A tyrosine, lying in a loop just past the end of a helix, was the landmark of our site on a GntR family transcriptional regulator from Lactobacillales. Every structure and binding change you will hear about was computed, and none was measured.

Here was the target: MPLKYKKVAFEISRQIASGEYTSKLPSEAELVEKYQTSRNTIRNAMNALFEQGLIKRVQGSGYFVNTPLHSEGYLMNIAGKNGLGGLGKKRSITSKVLELEIIPAGAEVAARLECQPEDPVYYVSRLRFSGTELISLEHAYYLKQQVPYLTKEICEGSIFDFIVENYAIELTNADEYVSVYSLGEAESKESGQPIGTPTLRIEEINCIKNEHPFNYSNAYYFQKGLTVYMHINNSLA

And here was our starting minibinder, with three helices and 77 residues: MSKKERDKERQEELKQELKEILEDYENASDEEKEEYKKEFKDTYRELLKVVNDNLGLKVDDEEIDEIAEMYAKVIMK

Structure prediction before any mutation:
């Protein structure tokens, strides 16, 4: 049988993102009836949403859409970013593509992608905006063997949504690295921000099945007041 | 139904077929696994052709074959 709980979790995550659910979710019994499935399937779906920080359980009251500290500001839910979804204010994000090229990976990117330096990658450089506000500068690399076609038009939207939707790729895990970084000369030229501008730098290595890396992304975030949120399960069971 | 709608529907059908093939592969005997790998590659080639057609991209059949072969190697041990 397909992993039915993942389908249920995904549908609920879309309903949270669309605003259909903003506070209390339907009860387990209501969800069992709605999705015509087992209680175990619903519990597994809710656990998946909980593990990615999209919902919380309030004992005696049920399941609720999560509203962590700083959620009225710029909040990035890093665990749900490429999975079941984000949290916080919905923003219309636009992208300006600075570069889109097929290049050899080179030594550094090849080490990150566990490939050969001569292997072709798409290199994409983008500025991301919310309205007129510059949000980030991103340098992203995609192994061409897993991501065979990208265009400027695709890169003006969500590249990950395109890849998942069109290439039948299942994202599995990622390593996320968050650091403080003062802009250097190259990033300053690309972004129009002064050299030395403090940023939150987020690097990401994304994998598909069998822990095979296919994407390395290096992004510099300029938003004052940006909060990176993560839900961490310290349970040993 | 417009061409775009037909291509999108076909794309979803192929994606579903790929999931089913992969599921069957995971439960298959060693003898059956080679047949499922072939079926996966054939289905993935068709998906790429539909995606190319939908996007107006031109990529030759040899490149499509190579991509499908390499993707199958990554996800089907």
């Amino acid at each position: 049988m397909p992993l039915k709980y993942k389908k249920v979790a995904f549908e609920i995550s879309r309903q949270i993102a669309s605003g259909e659910y903003t506070s209390k979710l339907p009860s387990e019994a209501e969800l069992v009836e709605k999705y015509q499935t087992s209680r175990n399937t619903i519990r597994n779906a809710m656990n998946a949403l909980f593990e990615q920080g999209l919902i919380k359980r309030v004992q005696g009251s049920g399941y609720f859409v999560n509203t962590p500290l700083h959620s009225e500001g710029y909040l990035m839910n890093i665990a749900g970013k490429n999975g079941l979804g984000g949290l916080g204010k919905k923003r219309s994000i636009t992208s300006k593509v600075l570069e889109l090229e097929i290049i050899p990976a080179g030594a550094e990117v090849a080490a990150r992608l566990e490939c050969q330096p001569e292997d072709p990658v798409y290199y994409v450089s983008r500025l991301r905006f919310s309205g007129t506000e510059l949000i980030s500068l991103e340098h992203a690399y995609y192994l061409k063997q897993q991501v065979p076609y990208l265009t400027k038009e695709i890169c003006e939207g969500s590249i990950f949504d395109f890849i998942v939707e069109n290439y039948a790729i299942e994202l599995t895990n990622a390593d996320e690295y968050v650091s403080v970084y003062s802009l250097g000369e190259a990033e300053s030229k690309e972004s129009g921000q002064p050299i030395g501008t403090p940023t939150l730098r987020i690097e990401e290595i994304n994998c598909i099945k069998n822990e095979h890396p296919f994407n390395y992304s290096n992004a510099y975030y300029f938003q004052k007041g940006l909060t990176v949120y993560m839900h961490i399960n310290n349970s040993l069971a | 139904m417009s061409k775009k709608e037909r291509d999108k529907e076909r794309q979803e059908e192929l994606k579903q077929e790929l999931k089913e093939i992969l599921e069957d592969y995971e439960n298959a005997s060693d003898e059956e696994k080679e047949e499922y790998k072939k079926e996966f590659k054939d289905t993935y080639r068709e998906l790429l052709k539909v995606v190319n057609d939908n996007l107006g991209l031109k990529v030759d059949d040899e490149e499509i074959d190579e991509i499908a072969e390499m993707y199958a190697k990554v996800i089907m041990k």

Each variant was built on the best design so far, the parent sequence.

We began with three binder substitutions: Glu26 to Phe, Tyr44 to Asn and Tyr71 to His. Glu26 had formed a salt bridge with target Lys209, while the tyrosines hydrogen-bonded to the target backbone at Tyr167, our landmark, and Ala168. This variant was predicted to impair binding. All three links disappeared, and a new bond from His71 to the backbone of target Gln146 apparently could not compensate.

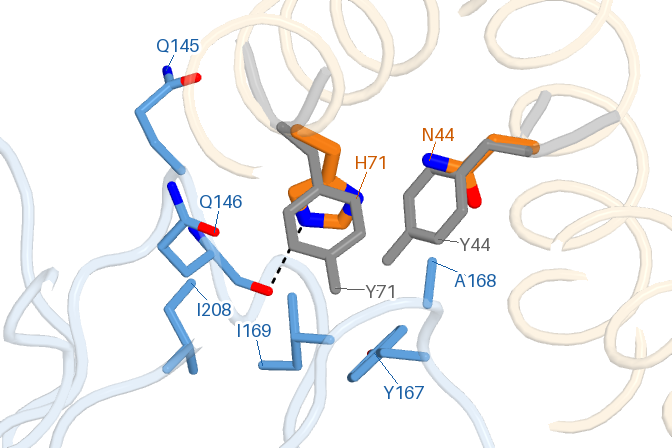
Tyr71 to His and Tyr44 to Asn near target Gln146, Tyr167 and Ala168, with old side chains gray, new ones orange and target residues blue. Here and below, any dashes link polar atoms that lie close in one sampled model; the description keeps to bonds found in a majority of the models.

Next came Tyr44 to Leu and Ile67 to Leu, replacing residues that touched target Tyr167 and the Pro148–Tyr149 pair, respectively. The variant scored far below the parent sequence. No reliable binding position emerged, so the missing tyrosine ring was only a suspect.

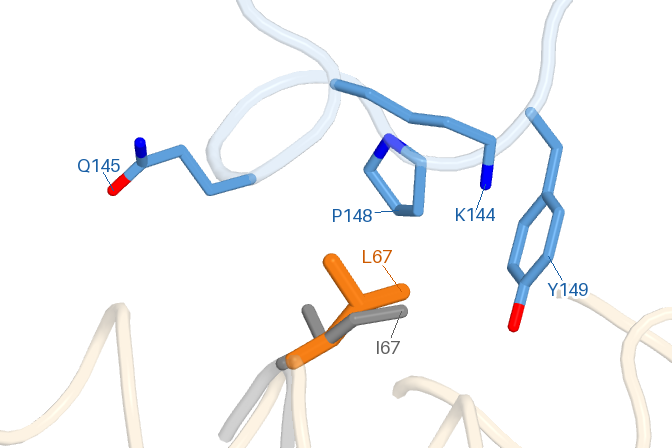
Ile67 to Leu, overlaid on the earlier pose beside target Pro148 and Tyr149.

What about Leu55 to Lys, where the binder's second helix rested against target Phe162? This was predicted to be tolerated, without gain. Lysine kept the contact, probably through the hydrocarbon part of its side chain.

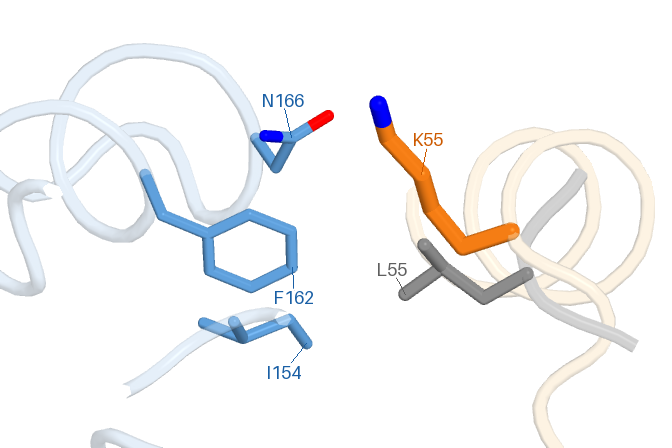
Leu55 to Lys beside target Ile154, Phe162 and Asn166.

Another variant combined Glu26 to Lys, Leu47 to Ser and Lys77 to Gln. On the target, Glu26 had paired with Lys209, Leu47 had grazed Tyr167 and its neighbours, and Lys77 had touched Asn210. The modelled interface deteriorated. The binder sat differently, with no lasting contact from any new residue; repulsion between Lys26 and target Lys209 may have contributed.

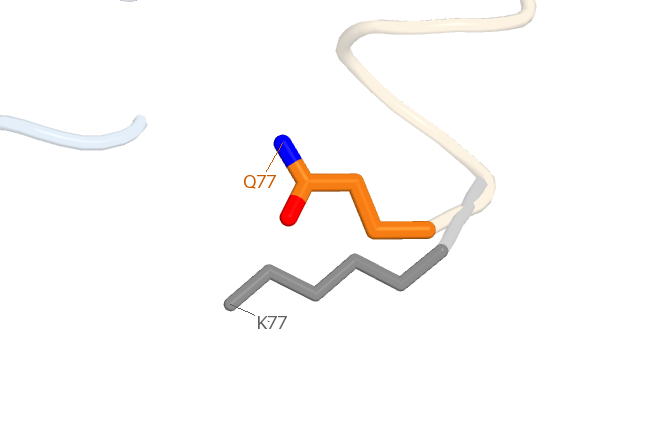
Lys77 to Gln, with the old binder overlaid on the new pose and no target residue near enough to draw.

Lys77 to Met changed only the binder's last residue, which lay against target Asn210. Predicted binding was essentially unchanged. Methionine made the same contact, suggesting that the charge was dispensable.

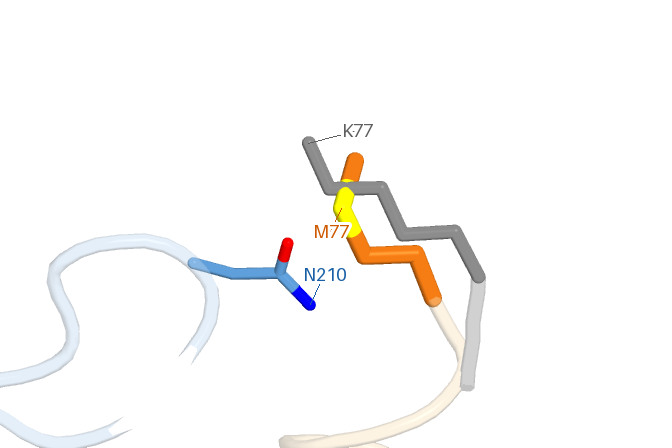
Lys77 to Met beside target Asn210.

Then came Val51 to Glu, at a second-helix position that leaned on target Asn166. It was predicted to be severely damaging. The binder could not be placed with confidence, perhaps because a charge was costly to bury there.

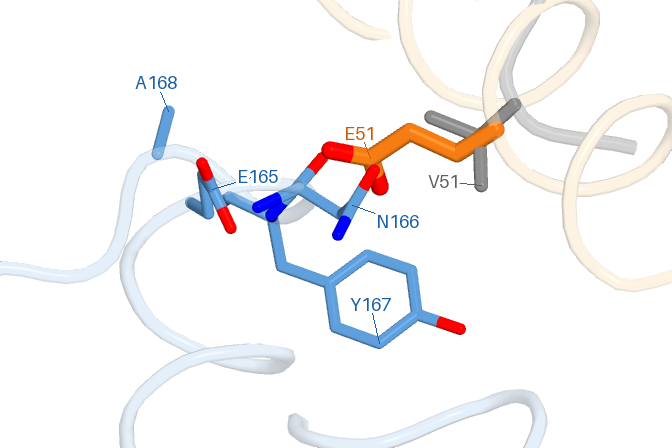
Val51 to Glu, overlaid on the earlier pose near target Asn166 and Tyr167.

Next door, Asn52 to Ala shortened a side chain touching target Tyr149. The modelled interface improved, and this became the parent sequence. Alanine still met the ring; binder Leu55 joined it as Val59 withdrew, while Leu47 settled against target Tyr167 and Ile67 against Gln145. A small, nonpolar, helix-favoring residue plausibly let the surfaces fit more closely.

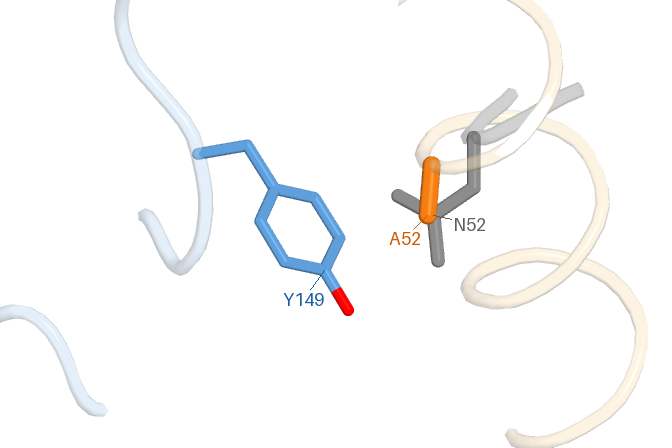
Asn52 to Ala beside target Tyr149.

Onto that went Lys19 to Glu, Leu47 to Phe and Val74 to Ala. Their target partners had been Met1 and Pro2 for the lysine, Tyr167 for the leucine, and Ile208 and His212 for the valine. Together they were predicted to impair binding greatly. Glu19 gained a salt bridge to target Lys7 and Ala74 a backbone hydrogen bond to His212, but packing on Ile208 vanished, as did Val51's on Asn166. Those losses may have outweighed the new polar links.

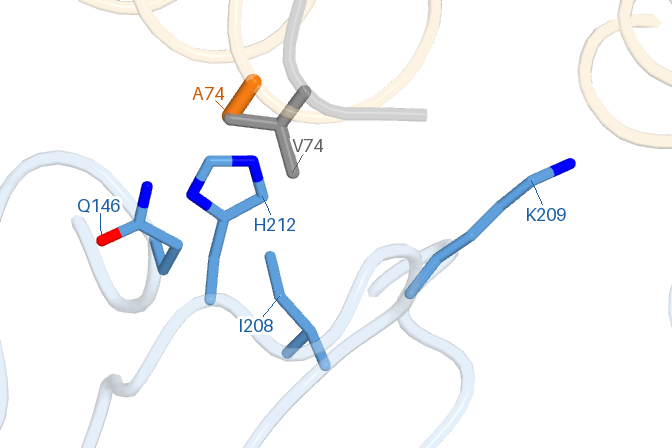
Val74 to Ala near target Ile208 and His212.

Glu23 to Asp trimmed a first-helix residue that touched target Met1. It scored about level with the parent sequence. Aspartate held no stable contact, suggesting a peripheral position, and some packing elsewhere slipped without evident cost.

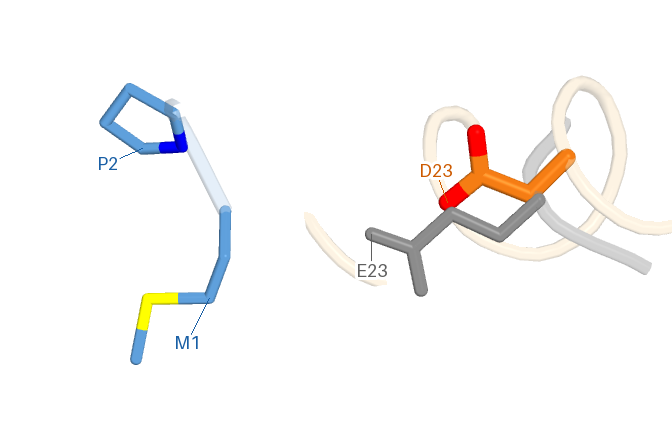
Glu23 to Asp near target Met1 and Pro2.

We returned to the landmark with Tyr44 to Arg and Leu48 to Ala. Tyr44 had bonded to the backbone of target Tyr167, and Leu48 had nestled against Tyr167 and Pro148. Predicted binding fell sharply. No dependable arrangement was found, possibly because the pair stripped away nonpolar cover.

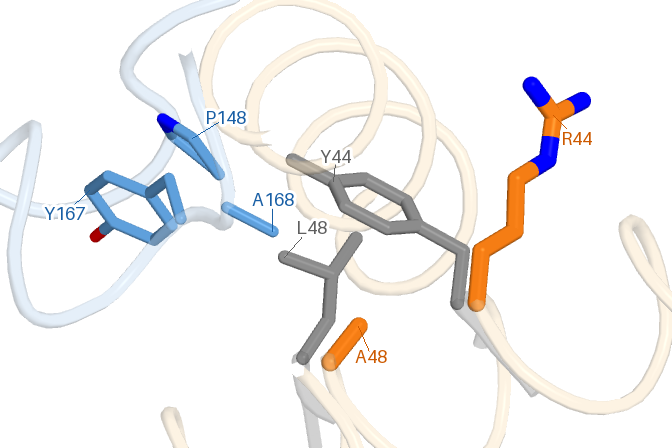
Leu48 to Ala and Tyr44 to Arg, overlaid on the earlier pose near target Pro148 and Tyr167.

Glu26 to Ala removed the salt-bridge partner of target Lys209. The substitution was predicted to be neutral. Alanine made no lasting contact, so the bridge seemed to contribute little, and its loss alone probably did not explain the earlier setbacks.

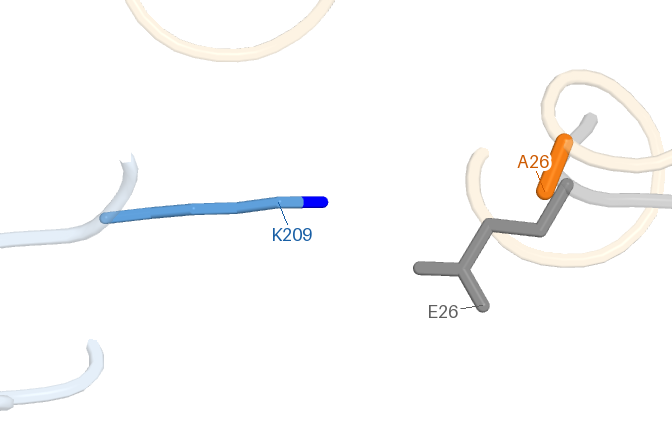
Glu26 to Ala beside target Lys209.

Lys15 to Pro, Val74 to Glu and Lys77 to Ser arrived together. Lys15 had bonded to the backbone of target Glu165, Val74 had covered Ile208 and His212, and Lys77 had met Asn210. This variant scored far below the parent sequence. Its placement was uncertain; proline within a helix and charge against a nonpolar patch were both plausible causes.

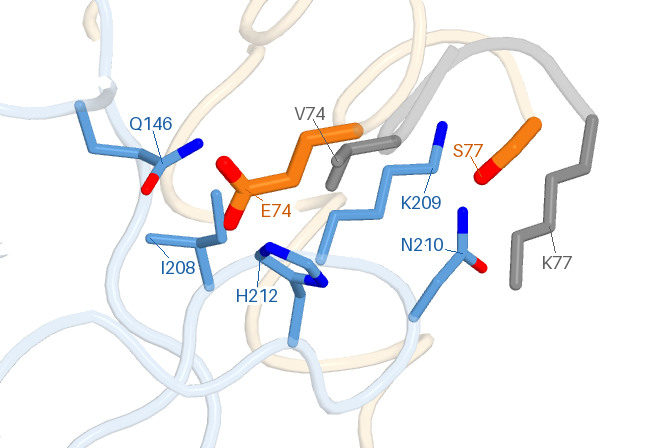
Val74 to Glu and Lys77 to Ser, overlaid on the earlier pose near target Ile208, Asn210 and His212.

Leu57 to Ile came with Tyr71 to Arg. The leucine, in a loop, had touched target Tyr149; the tyrosine, on the third helix, had contacted Ala168, Ile169 and Ile208. The pair was predicted to improve binding and was carried forward. Ile57 stayed on Tyr149, while Arg71 gave up Ile208, kept the other contacts and hydrogen-bonded to target Gln146. Arginine's long stem and polar tip may have helped, though neither substitution was tried alone.

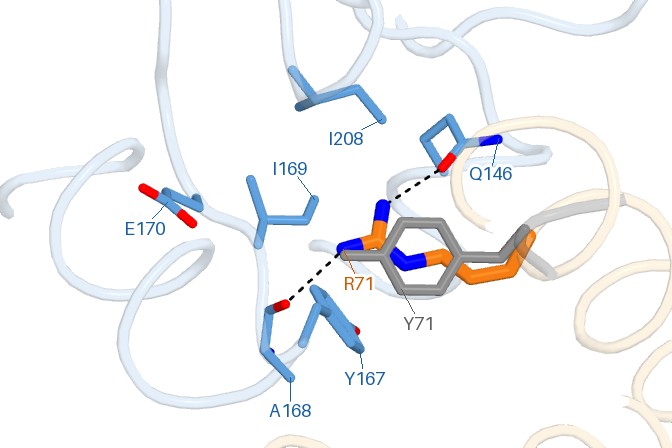
Tyr71 to Arg near target Gln146, Ala168 and Ile169.

Leu47 to Phe and Ile67 to Pro followed, where leucine had touched target Tyr167, and isoleucine Gln145 and Pro148. The modelled interface deteriorated markedly. Phe47 reached Asn166 as well as Tyr167, but Pro67 kept only Pro148, and binder Glu63 lost its salt bridge to target Lys144. Proline may have distorted the third helix, although Phe47 had now featured in two steep declines.

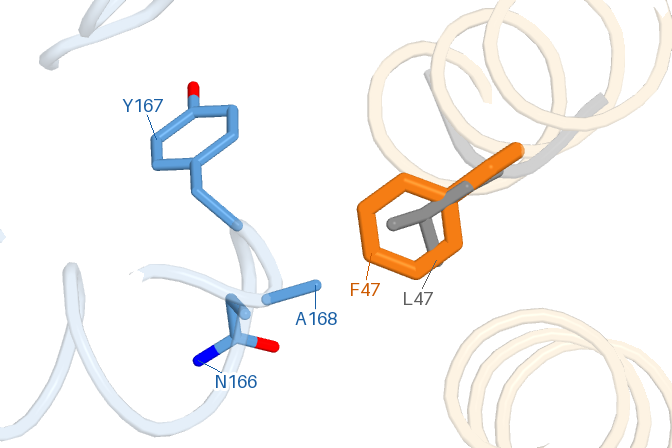
Leu47 to Phe near target Asn166 and Tyr167.

Another combination was Gln11 to Lys, Val59 to Pro and Ile67 to Phe. Gln11 had hydrogen-bonded to target Asn166, Val59 had no stable partner by then, and Ile67 lay on Gln145 and Pro148. This was predicted to be advantageous, and all three were kept. Lys11 preserved the bond, Pro59 brushed Tyr149 from its loop, and Phe67 spread across target Lys144, Gln145, Pro148 and Tyr149. The broader ring offered a likely explanation, though its share could not be separated. Binder Tyr44 lost its bond to the Tyr167 backbone, which therefore seemed inessential here.

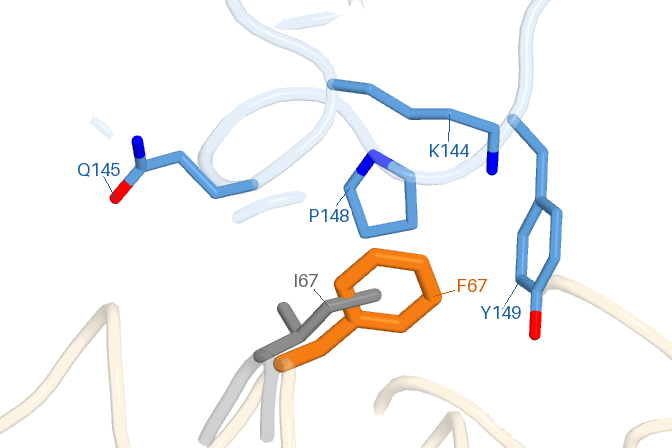
Ile67 to Phe against target Lys144, Gln145, Pro148 and Tyr149.

That gave the best design, which scored far above the start and had a confidently predicted interface: MSKKERDKERKEELKQELKEILEDYENASDEEKEEYKKEFKDTYRELLKVVADNLGIKPDDEEIDEFAEMRAKVIMK

It carried Gln11 to Lys, Asn52 to Ala, Leu57 to Ile, Val59 to Pro, Ile67 to Phe and Tyr71 to Arg.

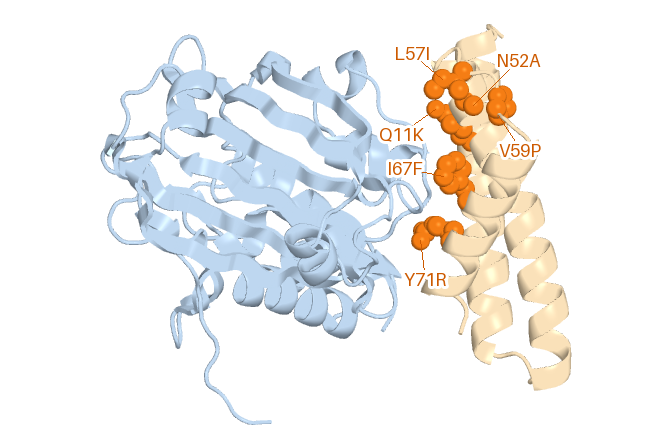
The final complex, with the target pale blue, the binder pale orange and side chains that differ from the start as orange spheres.

So what did this target want? The predictions favored a nonpolar binder face over target Tyr149 and Tyr167: aliphatic residues at 47, 48, 51 and 57, and a small alanine at 52. In combination with other substitutions, they favored an aromatic ring at 67 and arginine at 71, which in the final model retained its packing on target Ile169 but not its hydrogen bonds. Valine at 74 covered target Ile208 and His212, while binder positions 23, 26, 55 and 77 each accepted a change.

The clearest thing to avoid was glutamate at 51. On evidence from combined substitutions only, the predictions also disfavored replacing Tyr44, Leu47, Leu48 or Val74, and putting proline inside a helix.